Point mutations in a minibinder against a Neisseria meningitidis ATP-binding cassette protein

The target was an ATP-binding cassette domain-containing protein from Neisseria meningitidis, possibly represented by a single domain. Its binding site consisted of largely hydrophobic strands, bordered by a helix and by loops bearing aromatic and polar residues. The binder was a 63-residue miniprotein that met this site with two helices. All structures and effects described here are computed predictions, and none was measured in the laboratory.

Target sequence: LRNAKCFILESVPTTNTLVLHLKSESKILFLPQRPYTAQGSLRDAVCYPDIDKQHPELAEAMNTCRLGYLVDKLDKTDDWQHKLSPGELQRVAFVRALLSKPKIVLLDEATAALDEPAEAMLYRALKQKLPDSIIISIGHRSTLNAFHNMHLDVGNVACG

Starting binder sequence: SPNANLSPEQKAFIKAIRDQVKKYRQETKERASKDLPKEEKKYLLETNDRLGFMPSIFLYNIQ

The two are predicted to dock like this:
């Protein structure tokens, strides 16, 4: 957590209406540095925990996150948690965000295994597909500044 | 503090997010108490721990 920053992207102005809207039933999705995938088919792994496995946009969301080469393997059973690279697991978490359309997306070093162009593409996809969502990122990379409009420094306080 | 310059609107917005994250943490902890595979429970508990920093960070930096 040394030199970690909290980056907040808002698509809505800071008004009392936004605050009141957030007081109830906001759907949150957490995108960790190392996403978990369920045992079973790749479809099971991608749609964990509760995304509709027959979601009509599943293939499109995978293509958007540059996982299109895996679409024809969706029904194949394998040890996907181990077989997918760290970067592919991170892209799977972004697929989940595009499909579930949470109101708040919490990203914790969620692109750390990806290069800067891939990071930029995924954040832009989030912004385009989730224009009403609040995106909150914790990370070290200065490139995150380009995707967020509010920055909160957390400094060296690891637990604070 | 680097966040001492926040407007009242920004502080209210961050507080609203912090309150929602606290609720999400509670739901995550409740999910982890269910009969789930061991690795899934571990993941949910680790998620709950990581989310714990967000309310503390906002509280520390808003003062």
């Amino acid at each position: 957590l040394r030199n970690a920053k909290c980056f907040i992207l808002e698509s809505v102005p800071t008004t009392n209406t936004l605050v009141l809207h957030l007081k109830s039933e906001s759907k949150i999705l957490f995108l960790p540095q190392r996403p978990y995938t369920a045992q079973g088919s790749l479809r099971d792994a991608v749609c964990y925990p509760d995304i509709d496995k027959q979601h009509p946009e599943l293939a499109e969301a995978m293509n958007t996150c540059r996982l299109g080469y895996l679409v024809d393997k969706l029904d194949k059973t394998d040890d996907w948690q181990h077989k997918l690279s760290p970067g592919e697991l991170q892209r799977v978490a972004f697929v989940r965000a595009l499909l579930s359309k949470p109101k708040i997306v919490l990203l914790d070093e969620a692109t750390a295994a990806l290069d800067e162009p891939a990071e930029a593409m995924l954040y832009r996809a989030l912004k385009q597909k989730l224009p009403d969502s609040i995106i909150i990122s914790i990370g070290h990379r200065s490139t995150l500044n380009a995707f967020h409009n509010m920055h909160l420094d957390v400094g060296n306080v690891a637990c604070g | 503090s680097p966040n001492a310059n926040l407007s009242p609107e920004q502080k209210a917005f961050i507080k609203a997010i912090r309150d929602q994250v606290k609720k999400y943490r509670q739901e995550t902890k409740e999910r982890a108490s269910k009969d789930l595979p061991k690795e899934e429970k571990k993941y949910l508990l680790e998620t709950n721990d990581r989310l714990g920093f967000m309310p503390s960070i906002f509280l520390y930096n808003i003062q």

In the starting model, the binder's first helix laid F13, I17, V21 and Y24 along a surface that included target L18, I136, L106 and F30. The second helix ran from target Y36 and Y48, past F30, to L152 and V154. Each design below carried one binder mutation and was compared with the running best, initially the starting sequence.

K34Q, in the loop between the binder's helices, left predicted affinity about the same. Neither lysine nor glutamine made a lasting contact with the target, so the positive charge seemed to matter little here. The starting sequence remained the running best.

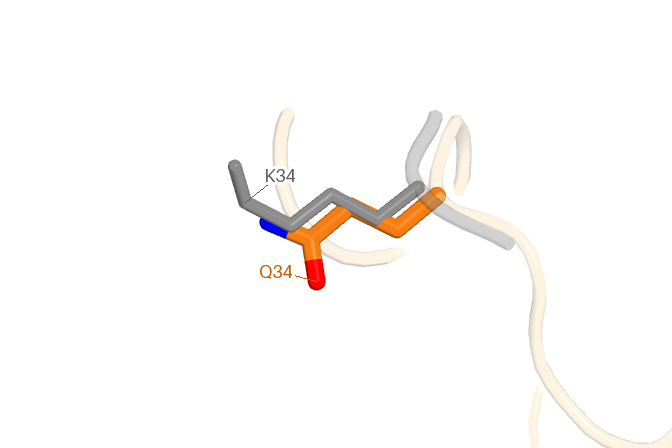
K34Q is shown with the old side chain in gray and the new one in orange, with no target residue (blue in close-ups) near enough to be drawn. Each close-up shows one of several predicted models, with close polar atoms joined by dashes; the discussion ignores those that don't recur across predictions.

N3M, in the binder's N-terminal loop, was computed to be roughly neutral and was not kept. The asparagine had rested against target L152 and formed a hydrogen bond to the backbone of D153, whereas methionine found no stable partner. These contacts of the tail apparently contributed little.

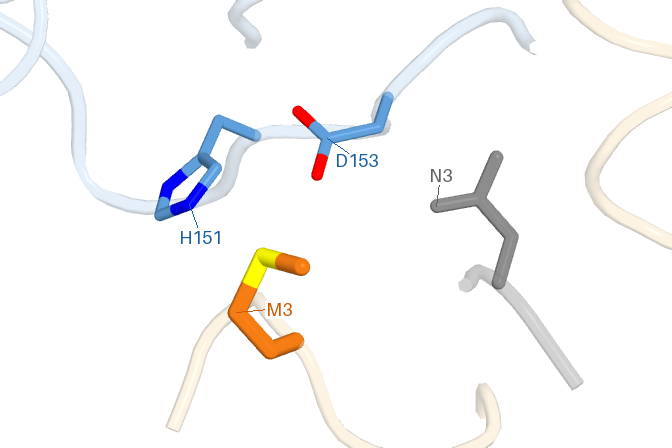
N3M is shown with target H151 and D153, with the old binder superimposed on the new pose.

With N61S, near the end of the second helix, the modelled interaction was essentially unchanged. Serine preserved the asparagine's hydrogen bond to the backbone of target D153 and also lay against L152. A smaller polar side chain therefore seemed able to do the same job, although the running best retained N61.

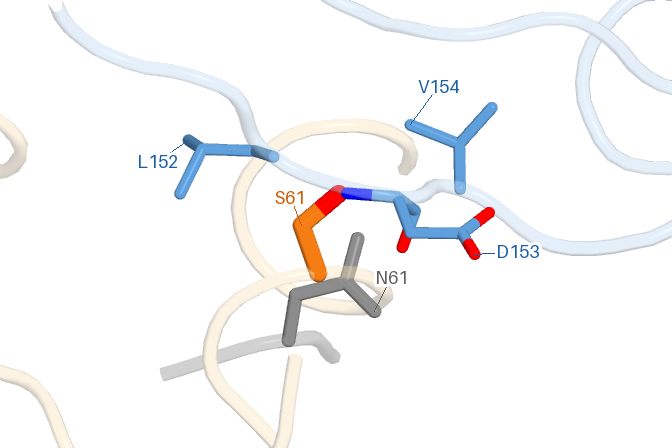
N61S is shown beside target L152, D153 and V154.

R18Y, in the first helix, was predicted to strengthen binding. Neither arginine nor tyrosine engaged the target consistently, and the contact changes lay elsewhere. Binder Y24 gained contact with target L106 and binder F53 with target V157, while binder I57 replaced F58 against target C6. The tyrosine may have adjusted how the helices sat on the hydrophobic strands, but this indirect route is only an inference. The design became the running best, and R18Y was carried forward.

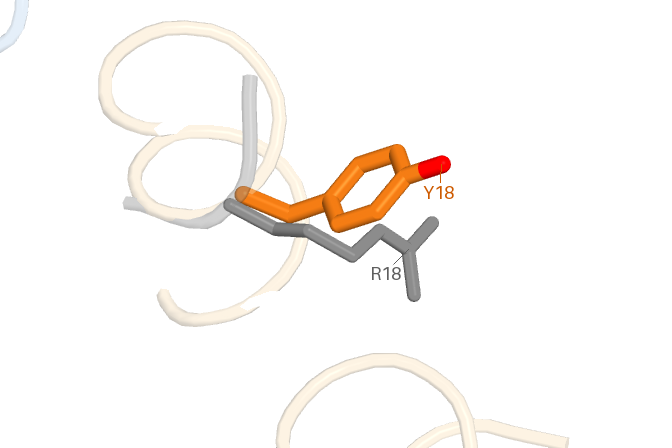
R18Y is shown with no target residue close enough to be drawn.

E39K, early in the second helix, produced a large predicted loss. The glutamate had only grazed target Y36; the lysine held no contact, and the binder adopted a different pose. Although the mutation reversed a charge, the loss of so marginal a contact did not explain the size of the effect. It was discarded.

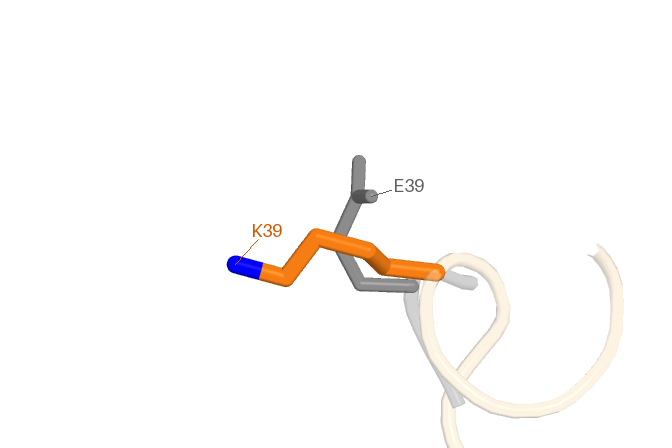
E39K is shown with the old binder overlaid on the new pose and no target residue in drawing range.

Predicted affinity held about level with I17V, in the middle of the first helix. Isoleucine had been seated against target I136, while valine, shorter by one carbon, only brushed I136 and L22. The position appeared to tolerate a somewhat looser hydrophobic fit, but the running best kept its isoleucine.

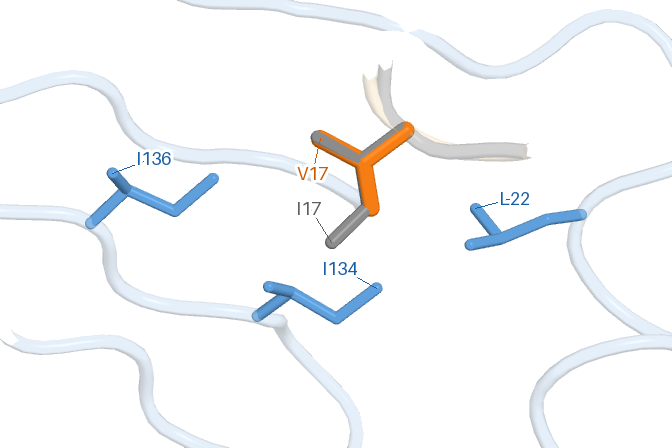
I17V is shown among target L22, I134 and I136.

F58L, late in the second helix, made little difference to the modelled interaction. The phenylalanine ring had covered target I136 and L152, whereas leucine made only glancing contact with I8 and L152. Binder F53 also moved from target V157 to L1, and binder I57 lost target L152. A smaller nonpolar residue seemed adequate despite this rearrangement. The mutation was not retained.

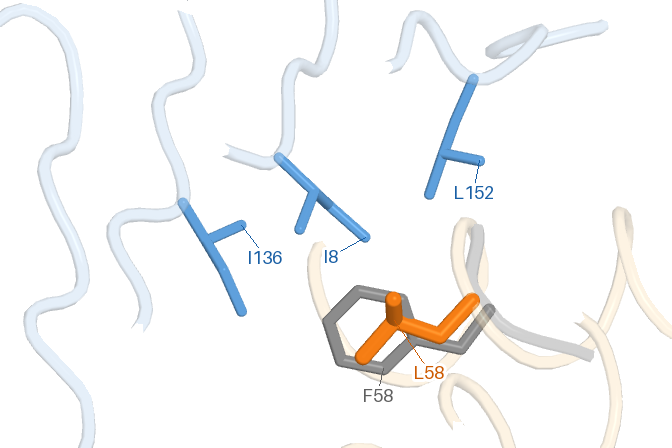
F58L is shown with target I8, I136 and L152.

T47N, midway along the second helix, was computed to be strongly unfavorable and was dropped. Threonine had sat against target F30, but asparagine had no persistent partner and the binder lay differently on the target. Threonine offers a methyl group to an aromatic ring, and the more polar amide probably suited this hydrophobic spot less well.

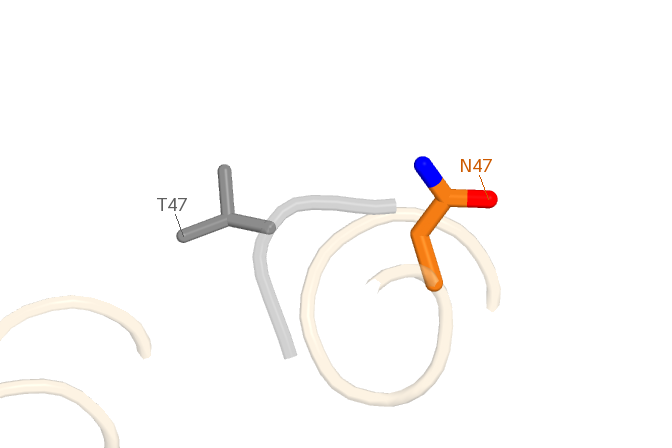
T47N is shown with the old binder superimposed on the new pose and no target residue near enough to appear.

K23R, in the first helix, brought neither a predicted gain nor a loss. Lysine had made no sustained contact, while arginine lay along target E25 and formed a hydrogen bond to the backbone of S26. Polar contacts at the rim of a site compete with water, which may be why these brought no net benefit. The running best was unchanged.

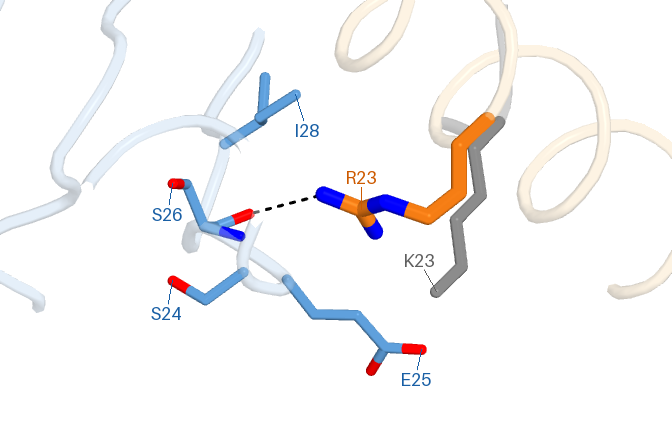
K23R is shown next to target S24, E25, S26 and I28.

With E40R, early in the second helix, predicted affinity fell sharply. Glutamate had fitted against target Y36 and Y48 and formed a hydrogen bond with Y48. Arginine kept none of this, and the pose changed. A carboxylate readily accepts a hydrogen bond from a tyrosine hydroxyl, a role that the longer, positively charged arginine presumably could not fill. E40 was retained.

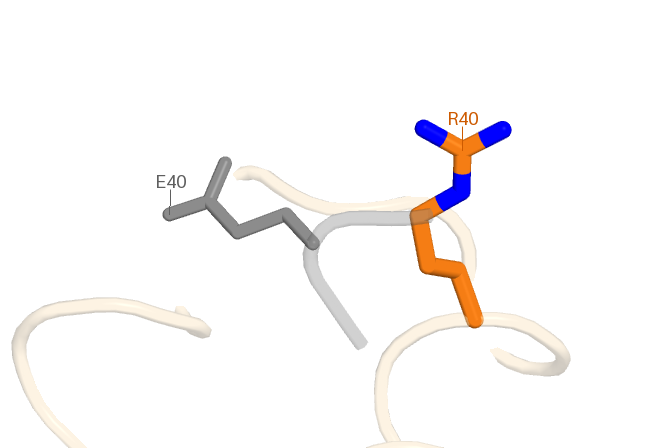
E40R is shown with the old binder placed on the new pose and no target residue within drawing distance.

Y24F, in the first helix, was computed to be about neutral and was not adopted. Phenylalanine kept the tyrosine's contacts with target I28, F30 and L106 but, lacking the hydroxyl, lost the hydrogen bond to the F30 backbone. This suggested that the ring supplied most of what the position contributed.

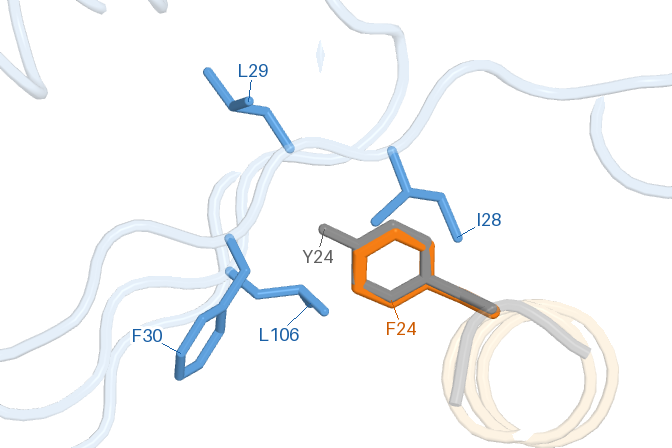
Y24F is shown against target I28, L29, F30 and L106.

E39L made the modelled interaction much weaker. The glutamate's faint contact with target Y36 disappeared, leucine established nothing in its place, and the binder settled in another pose. As with lysine at this position, the local contacts offered no adequate explanation. The mutation was set aside.

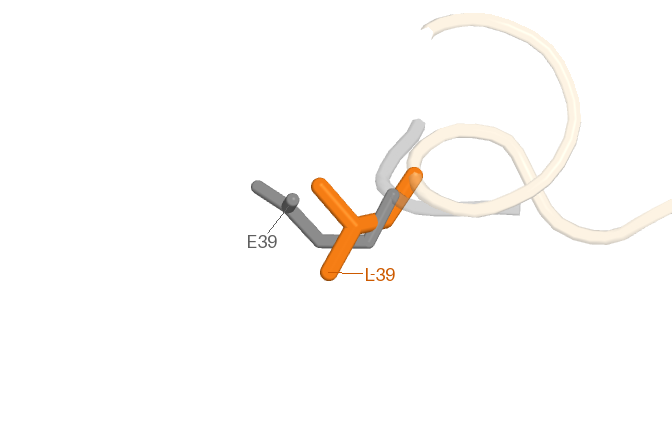
E39L is shown with the old binder overlaid on the new pose and no target residue close enough to include.

N61M was predicted to weaken binding and was not kept. Asparagine had contacted target L152 and D153, with a hydrogen bond to the D153 backbone; methionine lay against L152 and V154 without that bond. Binder Y60 gained target V157, but binder E9, Y24 and F53 lost their respective contacts with target T15, L106 and V157. Since serine had preserved both the bond and the predicted affinity, a small hydrogen-bonding side chain seemed better suited here than a longer nonpolar one.

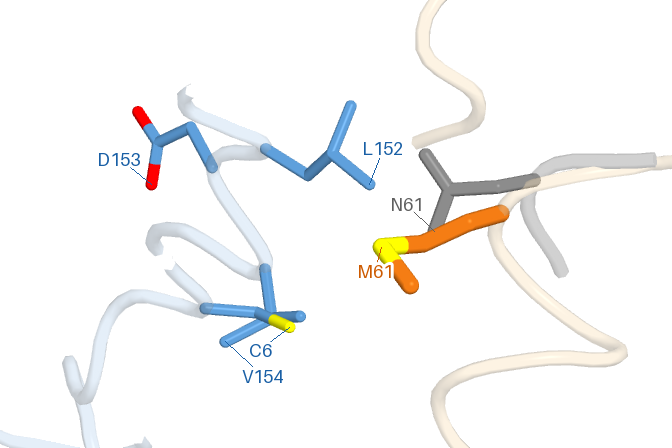
N61M is shown with target C6, L152, D153 and V154.

Q10I, near the start of the first helix, led to a steep fall in predicted affinity. Glutamine had lain against target M150, whereas isoleucine, in an altered pose, only skimmed target L1. The shorter, branched side chain may have been unable to reproduce the glutamine's reach and fit, even beside a nonpolar partner. The running best kept Q10.

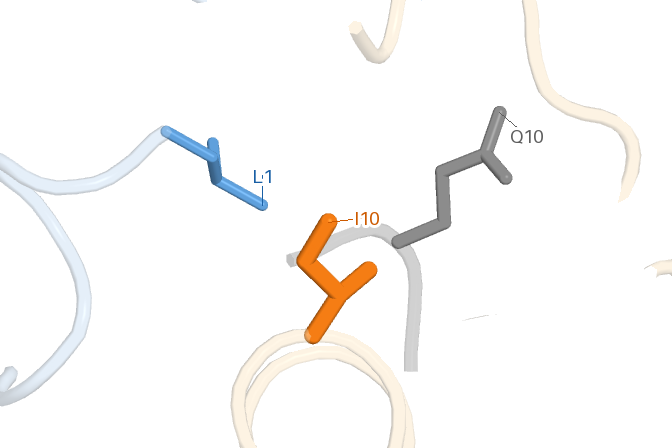
Q10I is shown with target L1, with the old binder superimposed on the new pose.

For R50M, in the second helix, the result was a large predicted loss. Arginine had formed a salt bridge with target D108 and a hydrogen bond to the backbone of C159. Methionine made no stable contact, and the binder was repositioned. It offers a long side chain without the charged, hydrogen-donating tip, so those polar interactions probably helped to fix the pose. The mutation was rejected.

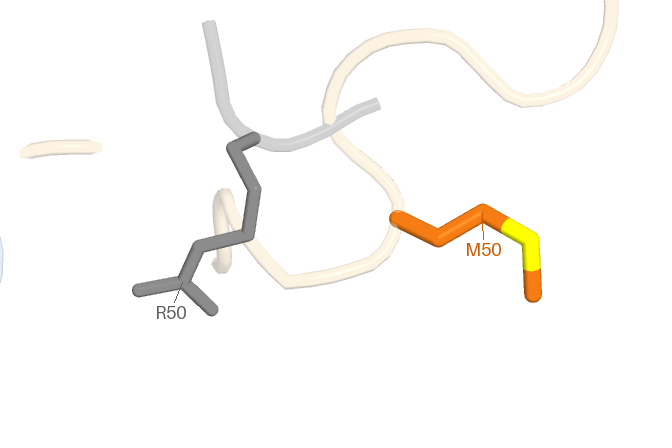
R50M is shown with the old binder laid over the new pose and no target residue in drawing range.

L44Y, also in the second helix, was computed to be highly unfavorable. Leucine had been in slight contact with target Y48, while tyrosine met target Q33 in a different binding arrangement. The larger ring may not have fitted the original pose, although the contacts did not establish a clash. Leucine stayed in the running best.

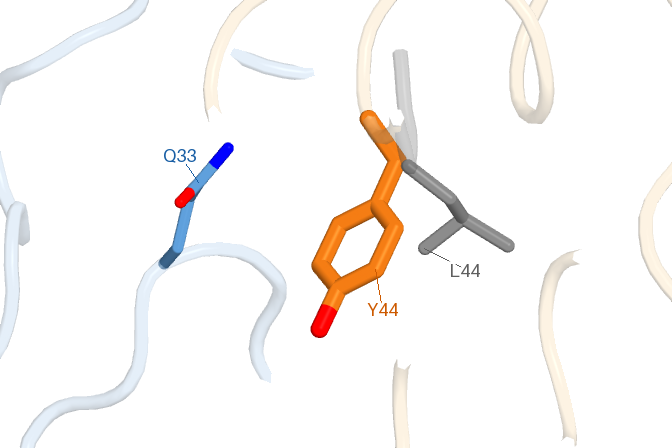
L44Y is shown beside target Q33, with the old binder overlaid on the new pose.

Q20K, in the first helix, had no appreciable effect on predicted binding. Both side chains contacted target I104, but the backbone hydrogen bond moved from target L22 to target K23, and lysine also leaned on target S26. Binder F13 and A16 lost contact with target L22, while binder Y60 gained target V154. These changes may have roughly cancelled, and the mutation was not carried forward.

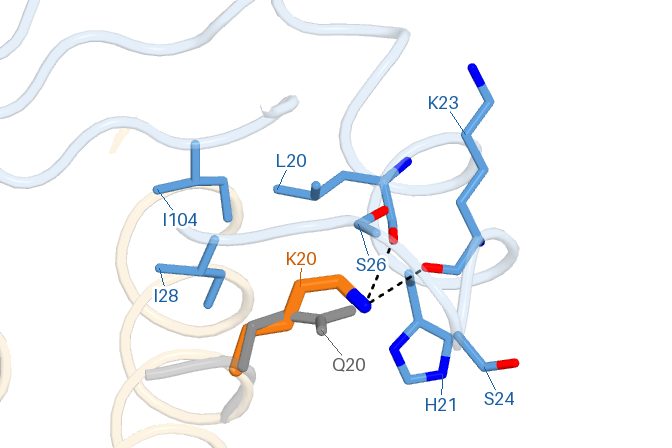
Q20K is shown with target L20, H21, K23, S24, S26, I28 and I104.

With P55L, in the second helix, the modelled interaction got stronger. Neither proline nor leucine was in regular contact with the target. Elsewhere, binder R50 gained contact with target F30 and binder F53 with target I138, while binder Y24 lost target L106. Proline lacks the backbone amide hydrogen that a regular helix uses, so leucine may have let this segment sit better against the strands. The design became the running best, carrying P55L together with R18Y.

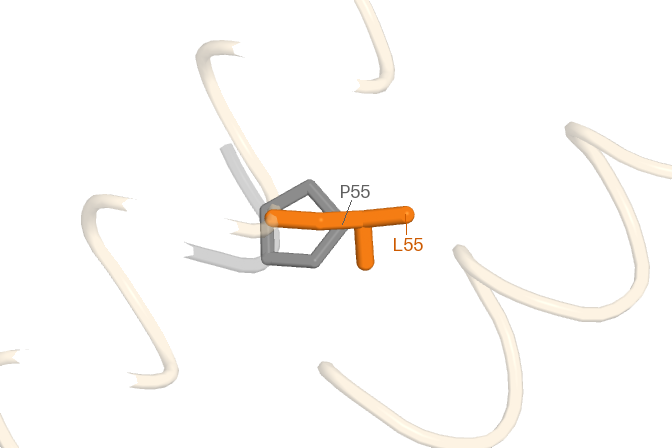
P55L is shown with no target residue near enough to be drawn.

E39I left predicted affinity close to that of the running best and was not kept. Isoleucine rested against target Y36, which glutamate had only grazed, and binder F13 gained contact with target M150. A negative charge was thus not required at position 39, at least in this design. The contrast with lysine and leucine could have reflected either the shape of isoleucine or the presence of P55L, and the designs did not separate these possibilities.

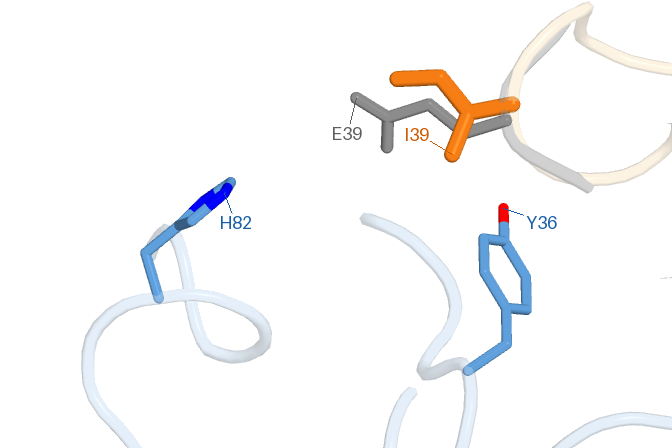
E39I is shown with target Y36 and H82.

The best design overall combined R18Y and P55L. It showed a large predicted gain over the starting binder, and its interface was modelled with confidence.

Final binder sequence: SPNANLSPEQKAFIKAIYDQVKKYRQETKERASKDLPKEEKKYLLETNDRLGFMLSIFLYNIQ

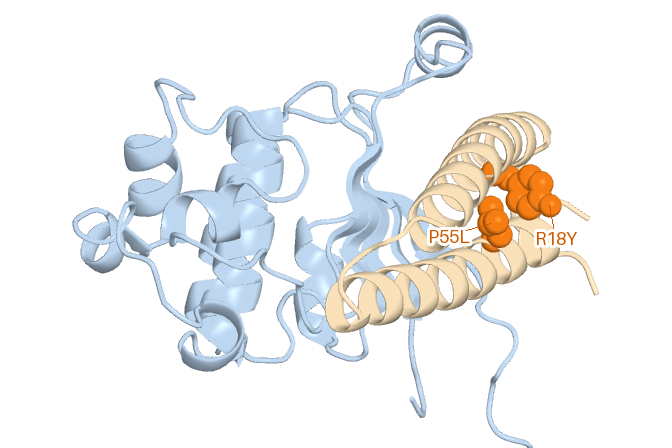
The whole final complex is shown with the target in pale blue, the binder in pale orange and the changed side chains, Y18 and L55, as orange spheres.

Taken together, the predictions favored a hydrophobic binder face over the target's strands. In the final model, binder F13, I14, I17 and V21 met target I134, L152, I136 and L106, respectively. Binder Y24, T47 and L51 gathered around target F30, binder Y43 lay on target P32, P35 and Y36, and binder F53, M54, I57 and F58 covered the region of target I138 and L152. Many of these positions were never mutated, so their roles rested on modelled contacts alone. Smaller nonpolar residues were tolerated at binder positions 17 and 58, and a ring without a hydroxyl sufficed at 24.

Around that face, the predictions favored glutamate at binder position 40 for target Y48, arginine at 50 for target D108, glutamine at 10 beside target M150, and asparagine or serine at 61 for the backbone of target D153. They argued against reversing the charge at 40, removing it at 50, or introducing isoleucine at 10, tyrosine at 44, asparagine at 47 or methionine at 61. Lysine and leucine at 39 were also disfavored, at least while P55 was present. Both predicted gains arose at positions with no lasting target contact of their own, so the favored binder kept its polar anchors and hydrophobic face, with tyrosine at 18 and a helix-compatible leucine in place of proline at 55.